Substitutions in an antibody Fv modelled against ribosomal protein bS20

The target is small ribosomal subunit protein bS20 from Chloroflexota.

Target sequence: MSSAKSARVSERKRKKNAPLRTRAKSLITKSNRLIDENDIENAEITVSNAVIALDKAAQKGAIHKNNAARRKSRVVNKLNKVKAESQK

Starting Fv, numbered sequentially along each chain: VH: EVQLQQSGAELVRPGASVKLSCTTSGFTLTDAAIHWVKQRPEQGLEWIGRLINVNGGTKYDPKFQGKATITVDTSSNTAYLHLSSLTSEDTAVYYCDGLIADSHPYYWGPGTSVTVSS VL: DIVMTQSPSSLTVTTGEKVTMTCKSSQSLGLRRNGDRYITWYQQKPGQSPKLLIYWASNRASGVPDRFTGSGSGTDFTLSISGVQAEDLAVYYCQNRLGLPYTFGAGTKLELK

Structure prediction before any mutation:
């Protein structure tokens, strides 16, 4: 494979995958904000969408599956911790 | 304009099943939580369960596990409440209500009357 | 389950009077050290579906008149109507929005003389 062909394929993949990474990052940021504001019901909706976006980005190869798993676990655990405090 | 539309009244026999619909407009189910609420005559409101977007899963009041199942059809923007093994205790009006992401209005549908006649 | 106890079960008043009704939860409806409380109030007029009045204990929903006031903290919550109008004839429900299941109170029926 020529060096020029490999460069074109890499750039095309990068442009296709960037929106997937950006959506996942945006939803995680929004999720963290809603959790910090104690808006549990809206946080539940947004965290669910963030999990979906992370899974899609991993499936399309935009992020590594281990990265997606770590970020899902982090945001889900943050929400669950706040919810557990409310059950006391 | 946000609206929830519900299917028409049902007259059913004991032991049968029924499927109630809640069609949303002005928002998509991917951005919402849909809740179902039961109101028997001369009794108050009972929360049945909820669906959070199409893949966020369902949660139920334990009293309704085995009785109620909430499903969704994203192509028609419609949530469903399935009620099984109907008895006279299931005679009620069933409401859907929706919470849209990043907001606090709880929009209510007009209700569907279910009558279980022996 | 969080039990929501509403009182009184019914009230009969004349237009222009102030009405106060209460909702008591079996446990605190707040997160630790927060001012907000996860309780909603609904109005259900005869033959209609419920309508949101108050969320987070004290925030009026859009289009709800200023005469409706929600207050309270901990386990004790109040809905007040200053200057009751004829159109306020309804049953009023509170609902726990903190923990599953999202239980309702039994309602307070407001009747006009």
């Amino acid at each position: 494979m020529s060096s020029a062909k490999s460069a074109r394929v890499s750039e095309r993949k990068r442009k296709k995958n960037a929106p997937l990474r950006t959506r996942a990052k945006s939803l995680i940021t929004k999720s963290n904000r809603l959790i910090d504001e104690n808006d549990i019901e809206n946080a539940e909706i947004t965290v669910s969408n963030a999990v979906i976006a992370l899974d899609k980005a991993a499936q399309k190869g935009a992020i590594h599956k281990n990265n997606a798993a770590r970020r899902k676990s982090r945001v889900v655990n943050k929400l669950n911790k706040v919810k557990a405090e409310s059950q006391k | 304009e946000v609206q929830l539309q519900q299917s028409g009244a049902e007259l059913v026999r004991p032991g049968a099943s029924v499927k109630l619909s809640c069609t949303t407009s002005g928002f998509t189910l991917t951005d919402a939580a849909i809740h179902w609420v039961k109101q028997r005559p001369e009794q108050g409101l009972e929360w049945i369960g909820r669906l959070i977007n199409v893949n966020g899963g369902t949660k139920y009041d334990p009293k309704f596990q085995g009785k109620a199942t909430i499903t969704v059809d994203t192509s028609s923007n419609t949530a469903y409440l399935h009620l099984s093994s109907l008895t006279s205790e299931d005679t009620a009006v069933y409401y859907c209500d929706g919470l849209i992401a990043d907001s606090h209005p709880y929009y209510w549908g007009p209700g569907t009357s279910v009558t279980v006649s022996s | 389950d969080i039990v929501m106890t509403q009182s009184p079960s019914s009230l009969t008043v004349t237009t222009g009077e102030k009405v106060t009704m209460t909702c008591k939860s079996s446990q605190s409806l707040g997160l630790r050290r927060n001012g907000d409380r996860y309780i909603t109030w609904y109005q259900q007029k005869p033959g209609q579906s419920p309508k949101l009045l108050i969320y987070w204990a004290s925030n009026r929903a859009s289009g709800v008149p200023d005469r409706f006031t929600g207050s309270g903290s901990g386990t004790d919550f109040t809905l007040s109507i200053s200057g009751v109008q004829a159109e306020d004839l309804a049953v009023y429900y509170c609902q726990n929005r903190l923990g599953l299941p999202y239980t309702f109170g039994a309602g307070t029926k407001l009747e006009l003389k």

All structures and binding outcomes here are computed predictions, and none is measured in an assay.

Step 1 makes light-chain R97D in CDR-L3, and the interaction with the target is predicted to suffer greatly. R97 forms a salt bridge with target E41, whereas the aspartate variant cannot be placed reliably on the target. Setting one carboxylate against another plausibly turns attraction into repulsion. The starting design remains the running best.

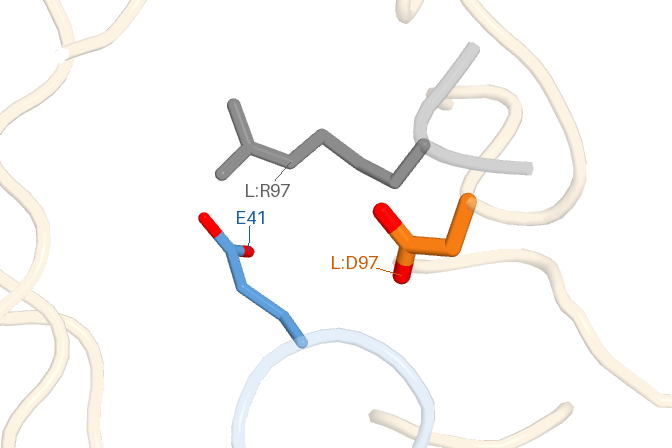
Light-chain R97D beside target E41, with the old side chain gray, the new one orange and the target blue. Throughout, dashed lines are the polar contacts of just the one model drawn; the text counts only contacts that most of the models share.

In step 2, the binder bearing heavy-chain R50K with light-chain R97I and L98H is predicted to perform like the running best, and is not kept. Lysine preserves the CDR-H2 salt bridge to target E44, without arginine's close approach to the like charge of target K83. I97 gives up the bridge to target E41, which gains a hydrogen bond from heavy-chain H35, while H98 adds hydrogen bonding to target S86. Gains may offset losses, but the three substitutions cannot be judged separately.

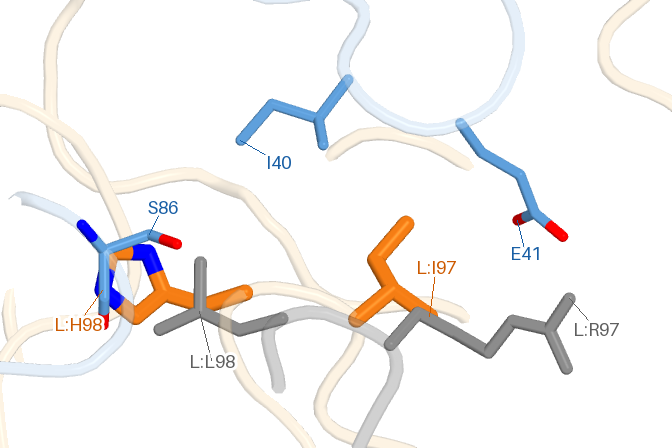
Light-chain L98H and R97I with target I40, E41 and S86.

Step 3, heavy-chain V54A in CDR-H2, is predicted to improve binding. Valine has no persistent contact, and alanine only grazes target S48, N49 and I52. The larger changes lie elsewhere: heavy-chain N53 loses its hydrogen bonds to target S48 and N49, heavy-chain N55 gains one to S48, light-chain R33 pairs with target E85, and light-chain Y102 settles against target E41. The smaller side chain may let the Fv seat differently. This variant becomes the running best.

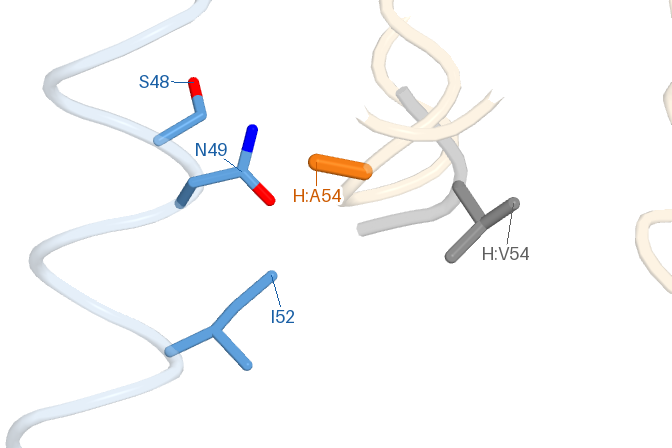
Heavy-chain V54A with target S48, N49 and I52.

Step 4 combines heavy-chain A101V and S103T with light-chain L100F, and its predicted effect is to strengthen binding. In CDR-H3, valine rests on target I45 as alanine did, and threonine keeps the backbone hydrogen bond to target N42. Light-chain position 100 has no lasting contact before or after. Heavy-chain D102 gains a salt bridge to target K30, while heavy-chain Y106 loses its hydrogen bond to target E41. The branched side chains may fill space or steady the loop, though no single substitution can take the credit. All three join V54A in the running best.

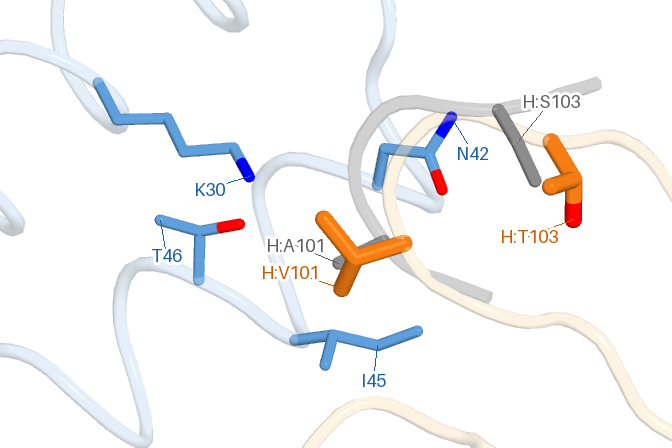
Heavy-chain A101V and S103T with target K30, N42, I45 and T46.

Step 5 tests light-chain R33S, R97L and L98F, and the predicted direction of binding is steeply downward. Light-chain R33, in CDR-L1, reaches target N38 and E85, R97 pairs with target E41, and L98 lies against target S86. None of the replacements holds a contact. Heavy-chain H35 again bonds to E41, so that bond evidently does not guarantee a rescue. The running best stands.

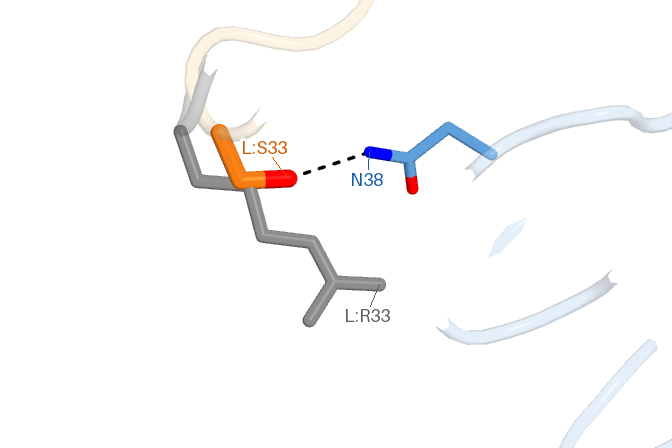
Light-chain R33S with target N38, the old binder laid onto the new pose.

With light-chain N34G in step 6, the modelled interaction is essentially unaffected. Neither residue at this CDR-L1 position engages the target. Light-chain R32 and R33 lose their polar contacts with target E85 while light-chain L31 moves against it, which suggests that this edge of the interface can rearrange at little cost. The substitution is not retained.

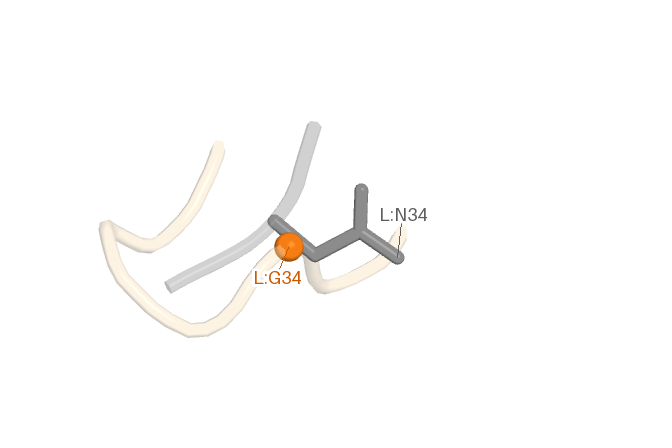
Light-chain N34G, with no target residue close enough to draw.

In step 7, the binder bearing light-chain G99A is expected to match the running best, which stays in place. This CDR-L3 position makes no sustained contact as glycine or alanine. Light-chain L31 again meets target E85, but the added methyl group apparently has nothing to contribute directly.

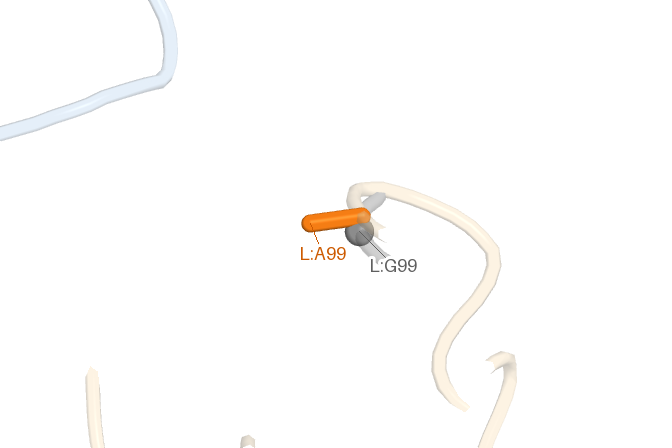
Light-chain G99A, with no target residue near enough to show.

Step 8, heavy-chain A33I with light-chain Y38S and R97N, is predicted to impair binding severely. In the running best, A33 of CDR-H1 sits against target I45, Y38 of CDR-L1 bonds to the backbone of target N38 and leans on target I40, and R97 pairs with target E41. The variant yields no dependable model of the complex and is dropped. Crowding, the missing ring and the missing charge could each contribute.

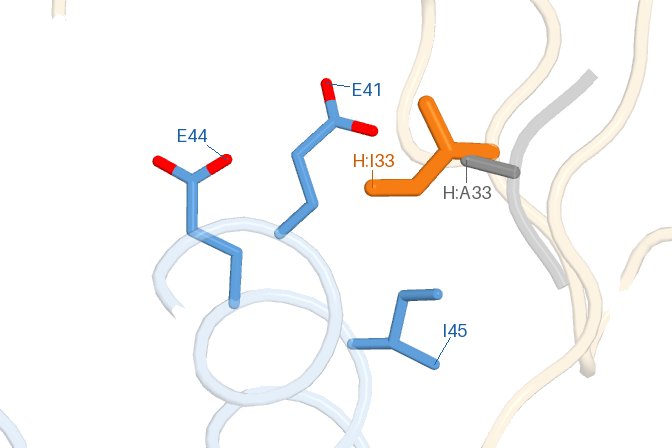
Heavy-chain A33I with target E41, E44 and I45.

Step 9 makes heavy-chain H104Q, which is predicted to leave binding much as it is. Although H104 of CDR-H3 bonds to target D39 in the starting design, it has no stable contact in the running best, and glutamine finds none. Heavy-chain Y106 regains its bond to target E41, and the contacts around target E85 shift as in step 6. The histidine stays.

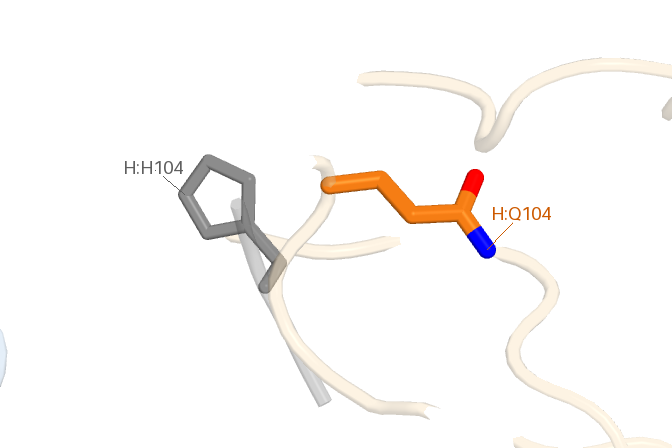
Heavy-chain H104Q, the old binder laid onto the new pose, with no target residue close enough to draw.

For step 10, heavy-chain D102Q with light-chain R32I and D36N, predicted binding moves downward. D102 forms salt bridges with target K30 and R33 and a backbone hydrogen bond to target N42, whereas glutamine merely rests against K30. In CDR-L1, I32 trades a backbone bond with target E85 for contact with target K88, and N36 still bonds to target N38, through its backbone. Removing the acid from a basic patch is a likely cost, though it is not isolated. The set is discarded.

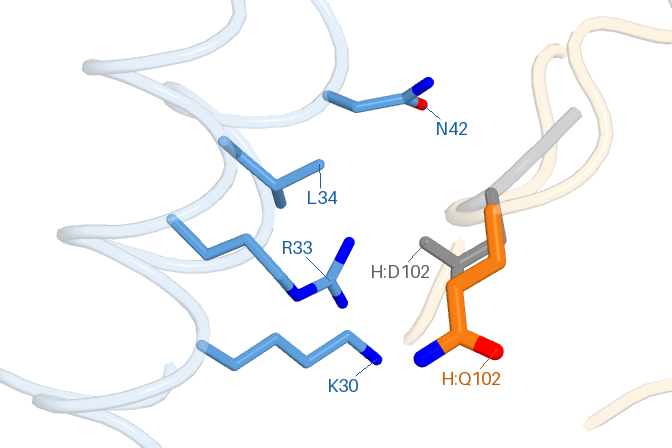
Heavy-chain D102Q with target K30, R33, L34 and N42.

Step 11 brings heavy-chain R50L with light-chain G30V and L31K, and the predicted interaction suffers badly. Leucine cannot replace the salt bridge from R50 to target E44. In CDR-L1, V30 only brushes target S86, much as glycine did, and K31 leaves target N38 but bonds to the backbone of target V82 and K83. Since the lysine-bearing variant in step 2 holds its ground, the lost charge at heavy-chain position 50 is a reasonable suspect. None of these is kept.

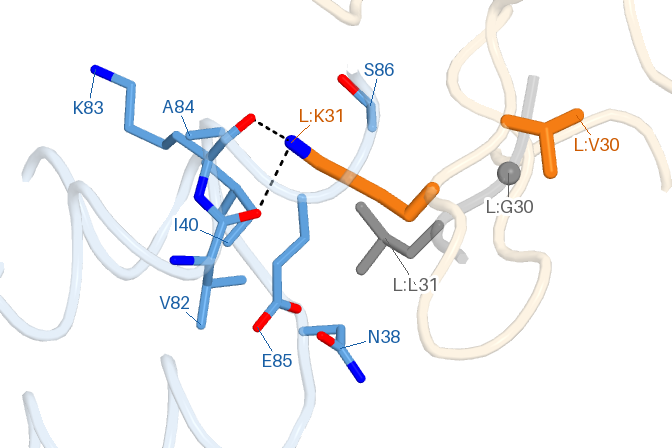
Light-chain L31K and G30V with target N38, I40, V82, K83, A84, E85 and S86.

In step 12, the binder bearing heavy-chain A54Y and D102Y with light-chain Y102M is predicted to underperform the running best, and is set aside. Y54 lies against target S48 and I52, but heavy-chain N55 loses its bond to S48. The tyrosine replacing D102 covers target K30 and L34 and keeps the backbone bond to target N42, without the salt bridges. Light-chain M102 scarcely reaches target E41. The added aromatic contact apparently fails to repay these losses.

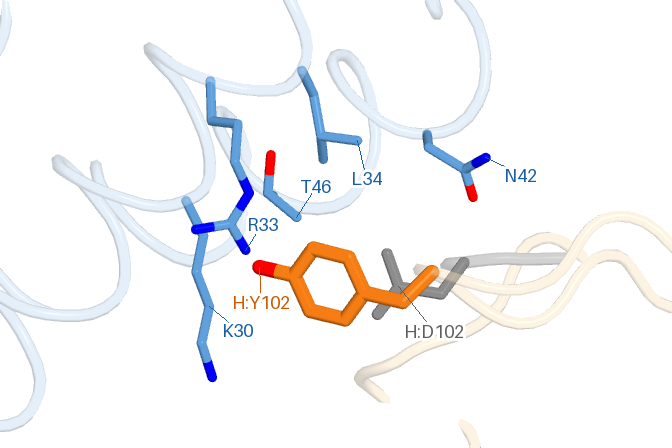
Heavy-chain D102Y with target K30, R33, L34, N42 and T46.

Step 13, light-chain Y102F in CDR-L3, is expected to make no real difference to binding. Phenylalanine lies against target E41 just as tyrosine does, implying that the ring supplies the contact and the hydroxyl is dispensable. The running best keeps its tyrosine.

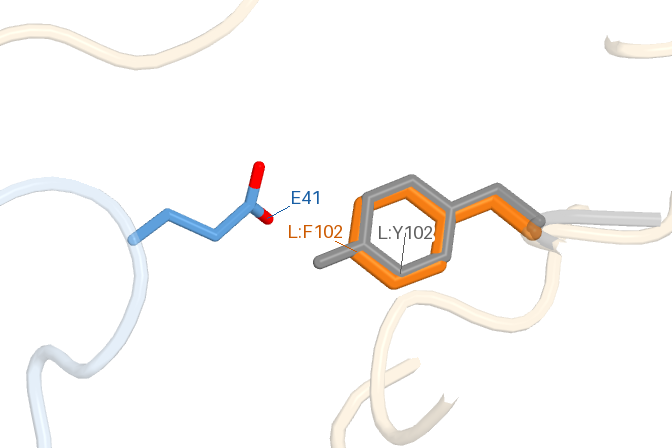
Light-chain Y102F with target E41.

Step 14 makes heavy-chain A33Y alone, and its computed effect is to weaken binding drastically. Alanine fits against target I45, but with tyrosine no trustworthy bound arrangement emerges. Together with the isoleucine variant in step 8, this suggests that the target helix leaves room for only a small side chain here. Alanine is retained.

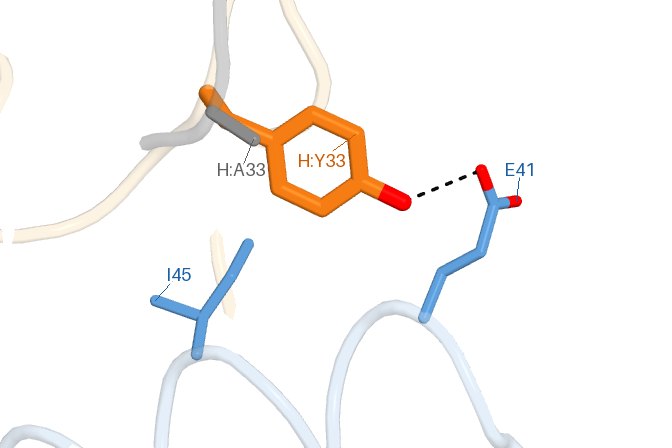
Heavy-chain A33Y with target E41 and I45.

With heavy-chain N55R in step 15, the predicted direction is downward. Asparagine nestles against target S48 and hydrogen-bonds to it, while arginine lies against target I52 instead. Heavy-chain N53 recovers its bonds to target S48 and N49, so the loop seems to revert toward its arrangement before step 3. A short polar side chain appears better matched to the serine, and N55 stays.

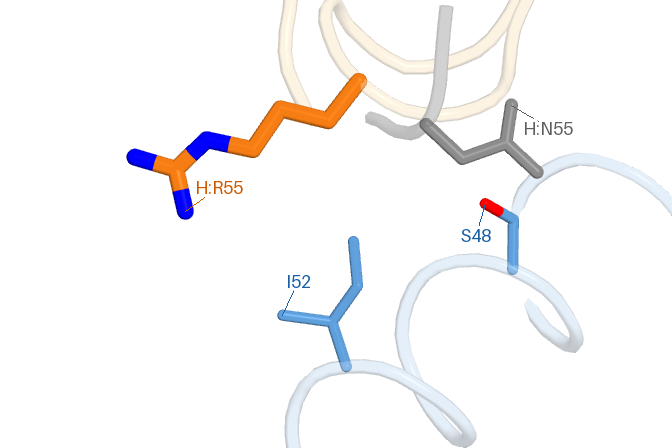
Heavy-chain N55R with target S48 and I52.

In step 16, heavy-chain I52F and D102K with light-chain L31I, the interaction is expected to suffer heavily. Heavy-chain I52 normally rests on target E44, D102 pairs with target K30 and R33, and L31 touches target N38 and S86. The variant's position on the target is too uncertain to read new contacts. Lysine would plausibly be repelled by the basic patch, although the two changes of shape may also matter. The running best is unchanged.

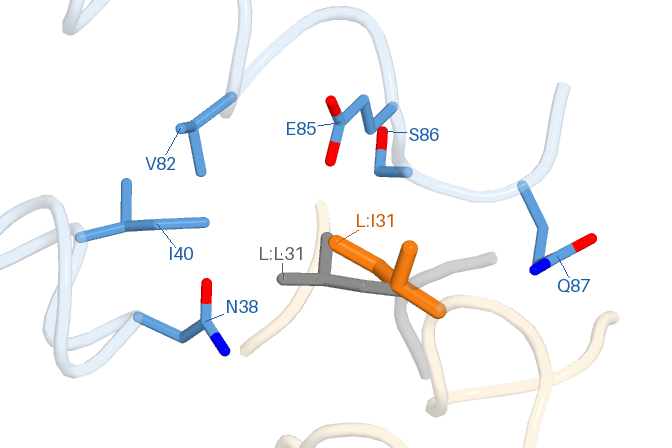
Light-chain L31I with target N38, I40, V82, E85, S86 and Q87, the variant laid onto the earlier design's pose.

In step 17, the binder bearing heavy-chain T30S with light-chain R32S and R97G is predicted to fall far short of the running best, and is not adopted. No reliable complex is obtained. T30 of CDR-H1 and R32 use their backbones to bond to target N49 and E85 respectively, which serine could in principle also do. Glycine cannot bridge to target E41, making R97G the likeliest, though unproven, cause.

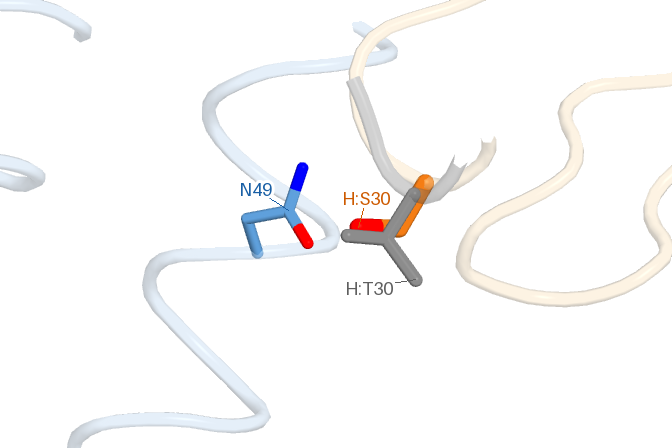
Heavy-chain T30S with target N49.

Step 18, light-chain R97Y, is predicted to impair binding greatly. Tyrosine lies against target E41 but forms no salt bridge, and light-chain R32 loses its backbone bond to target E85. This single substitution suggests that occupying the space does not replace the charge. Of the variants lacking R97, only that of step 2 holds level, possibly helped by its other substitutions. The arginine stays.

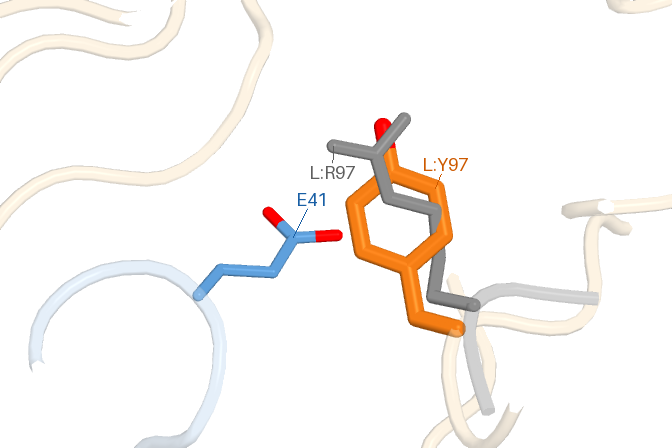
Light-chain R97Y with target E41.

The overall best is the design from step 4, carrying heavy-chain V54A, A101V and S103T and light-chain L100F. Its interface is modelled with confidence, and it is predicted to bind far better than the starting Fv.

Final sequence: VH: EVQLQQSGAELVRPGASVKLSCTTSGFTLTDAAIHWVKQRPEQGLEWIGRLINANGGTKYDPKFQGKATITVDTSSNTAYLHLSSLTSEDTAVYYCDGLIVDTHPYYWGPGTSVTVSS VL: DIVMTQSPSSLTVTTGEKVTMTCKSSQSLGLRRNGDRYITWYQQKPGQSPKLLIYWASNRASGVPDRFTGSGSGTDFTLSISGVQAEDLAVYYCQNRLGFPYTFGAGTKLELK

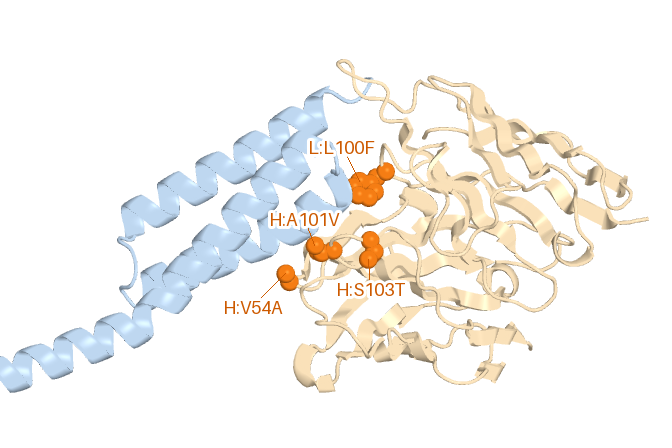
The whole final complex, with the target pale blue, the binder pale orange and the side chains that differ from the start as orange spheres.

The predictions favor a binder that answers this target's charges. Target E41 is best met by arginine at light-chain 97, with an aromatic ring at light-chain 102 alongside. Target E44 suits a basic residue at heavy-chain 50, and target K30 and R33 suit an acid at heavy-chain 102, although those two preferences are inferred from combined substitutions.

Around target I45 and the helix beyond it, the models favor compact side chains: alanine at heavy-chain 33 and 54, asparagine at 55 for target S48, and the CDR-H3 that carries V101 and T103 against target I45 and N42. Light-chain L31, Y38 and L98 cover target N38, I40 and S86, while the polar contacts to target E85 appear exchangeable. The predictions disfavor removing or reversing the paired charges, adding bulk at heavy-chain 33 and placing arginine at heavy-chain 55, and they show no gain from the lone substitutions at positions that do not touch the target.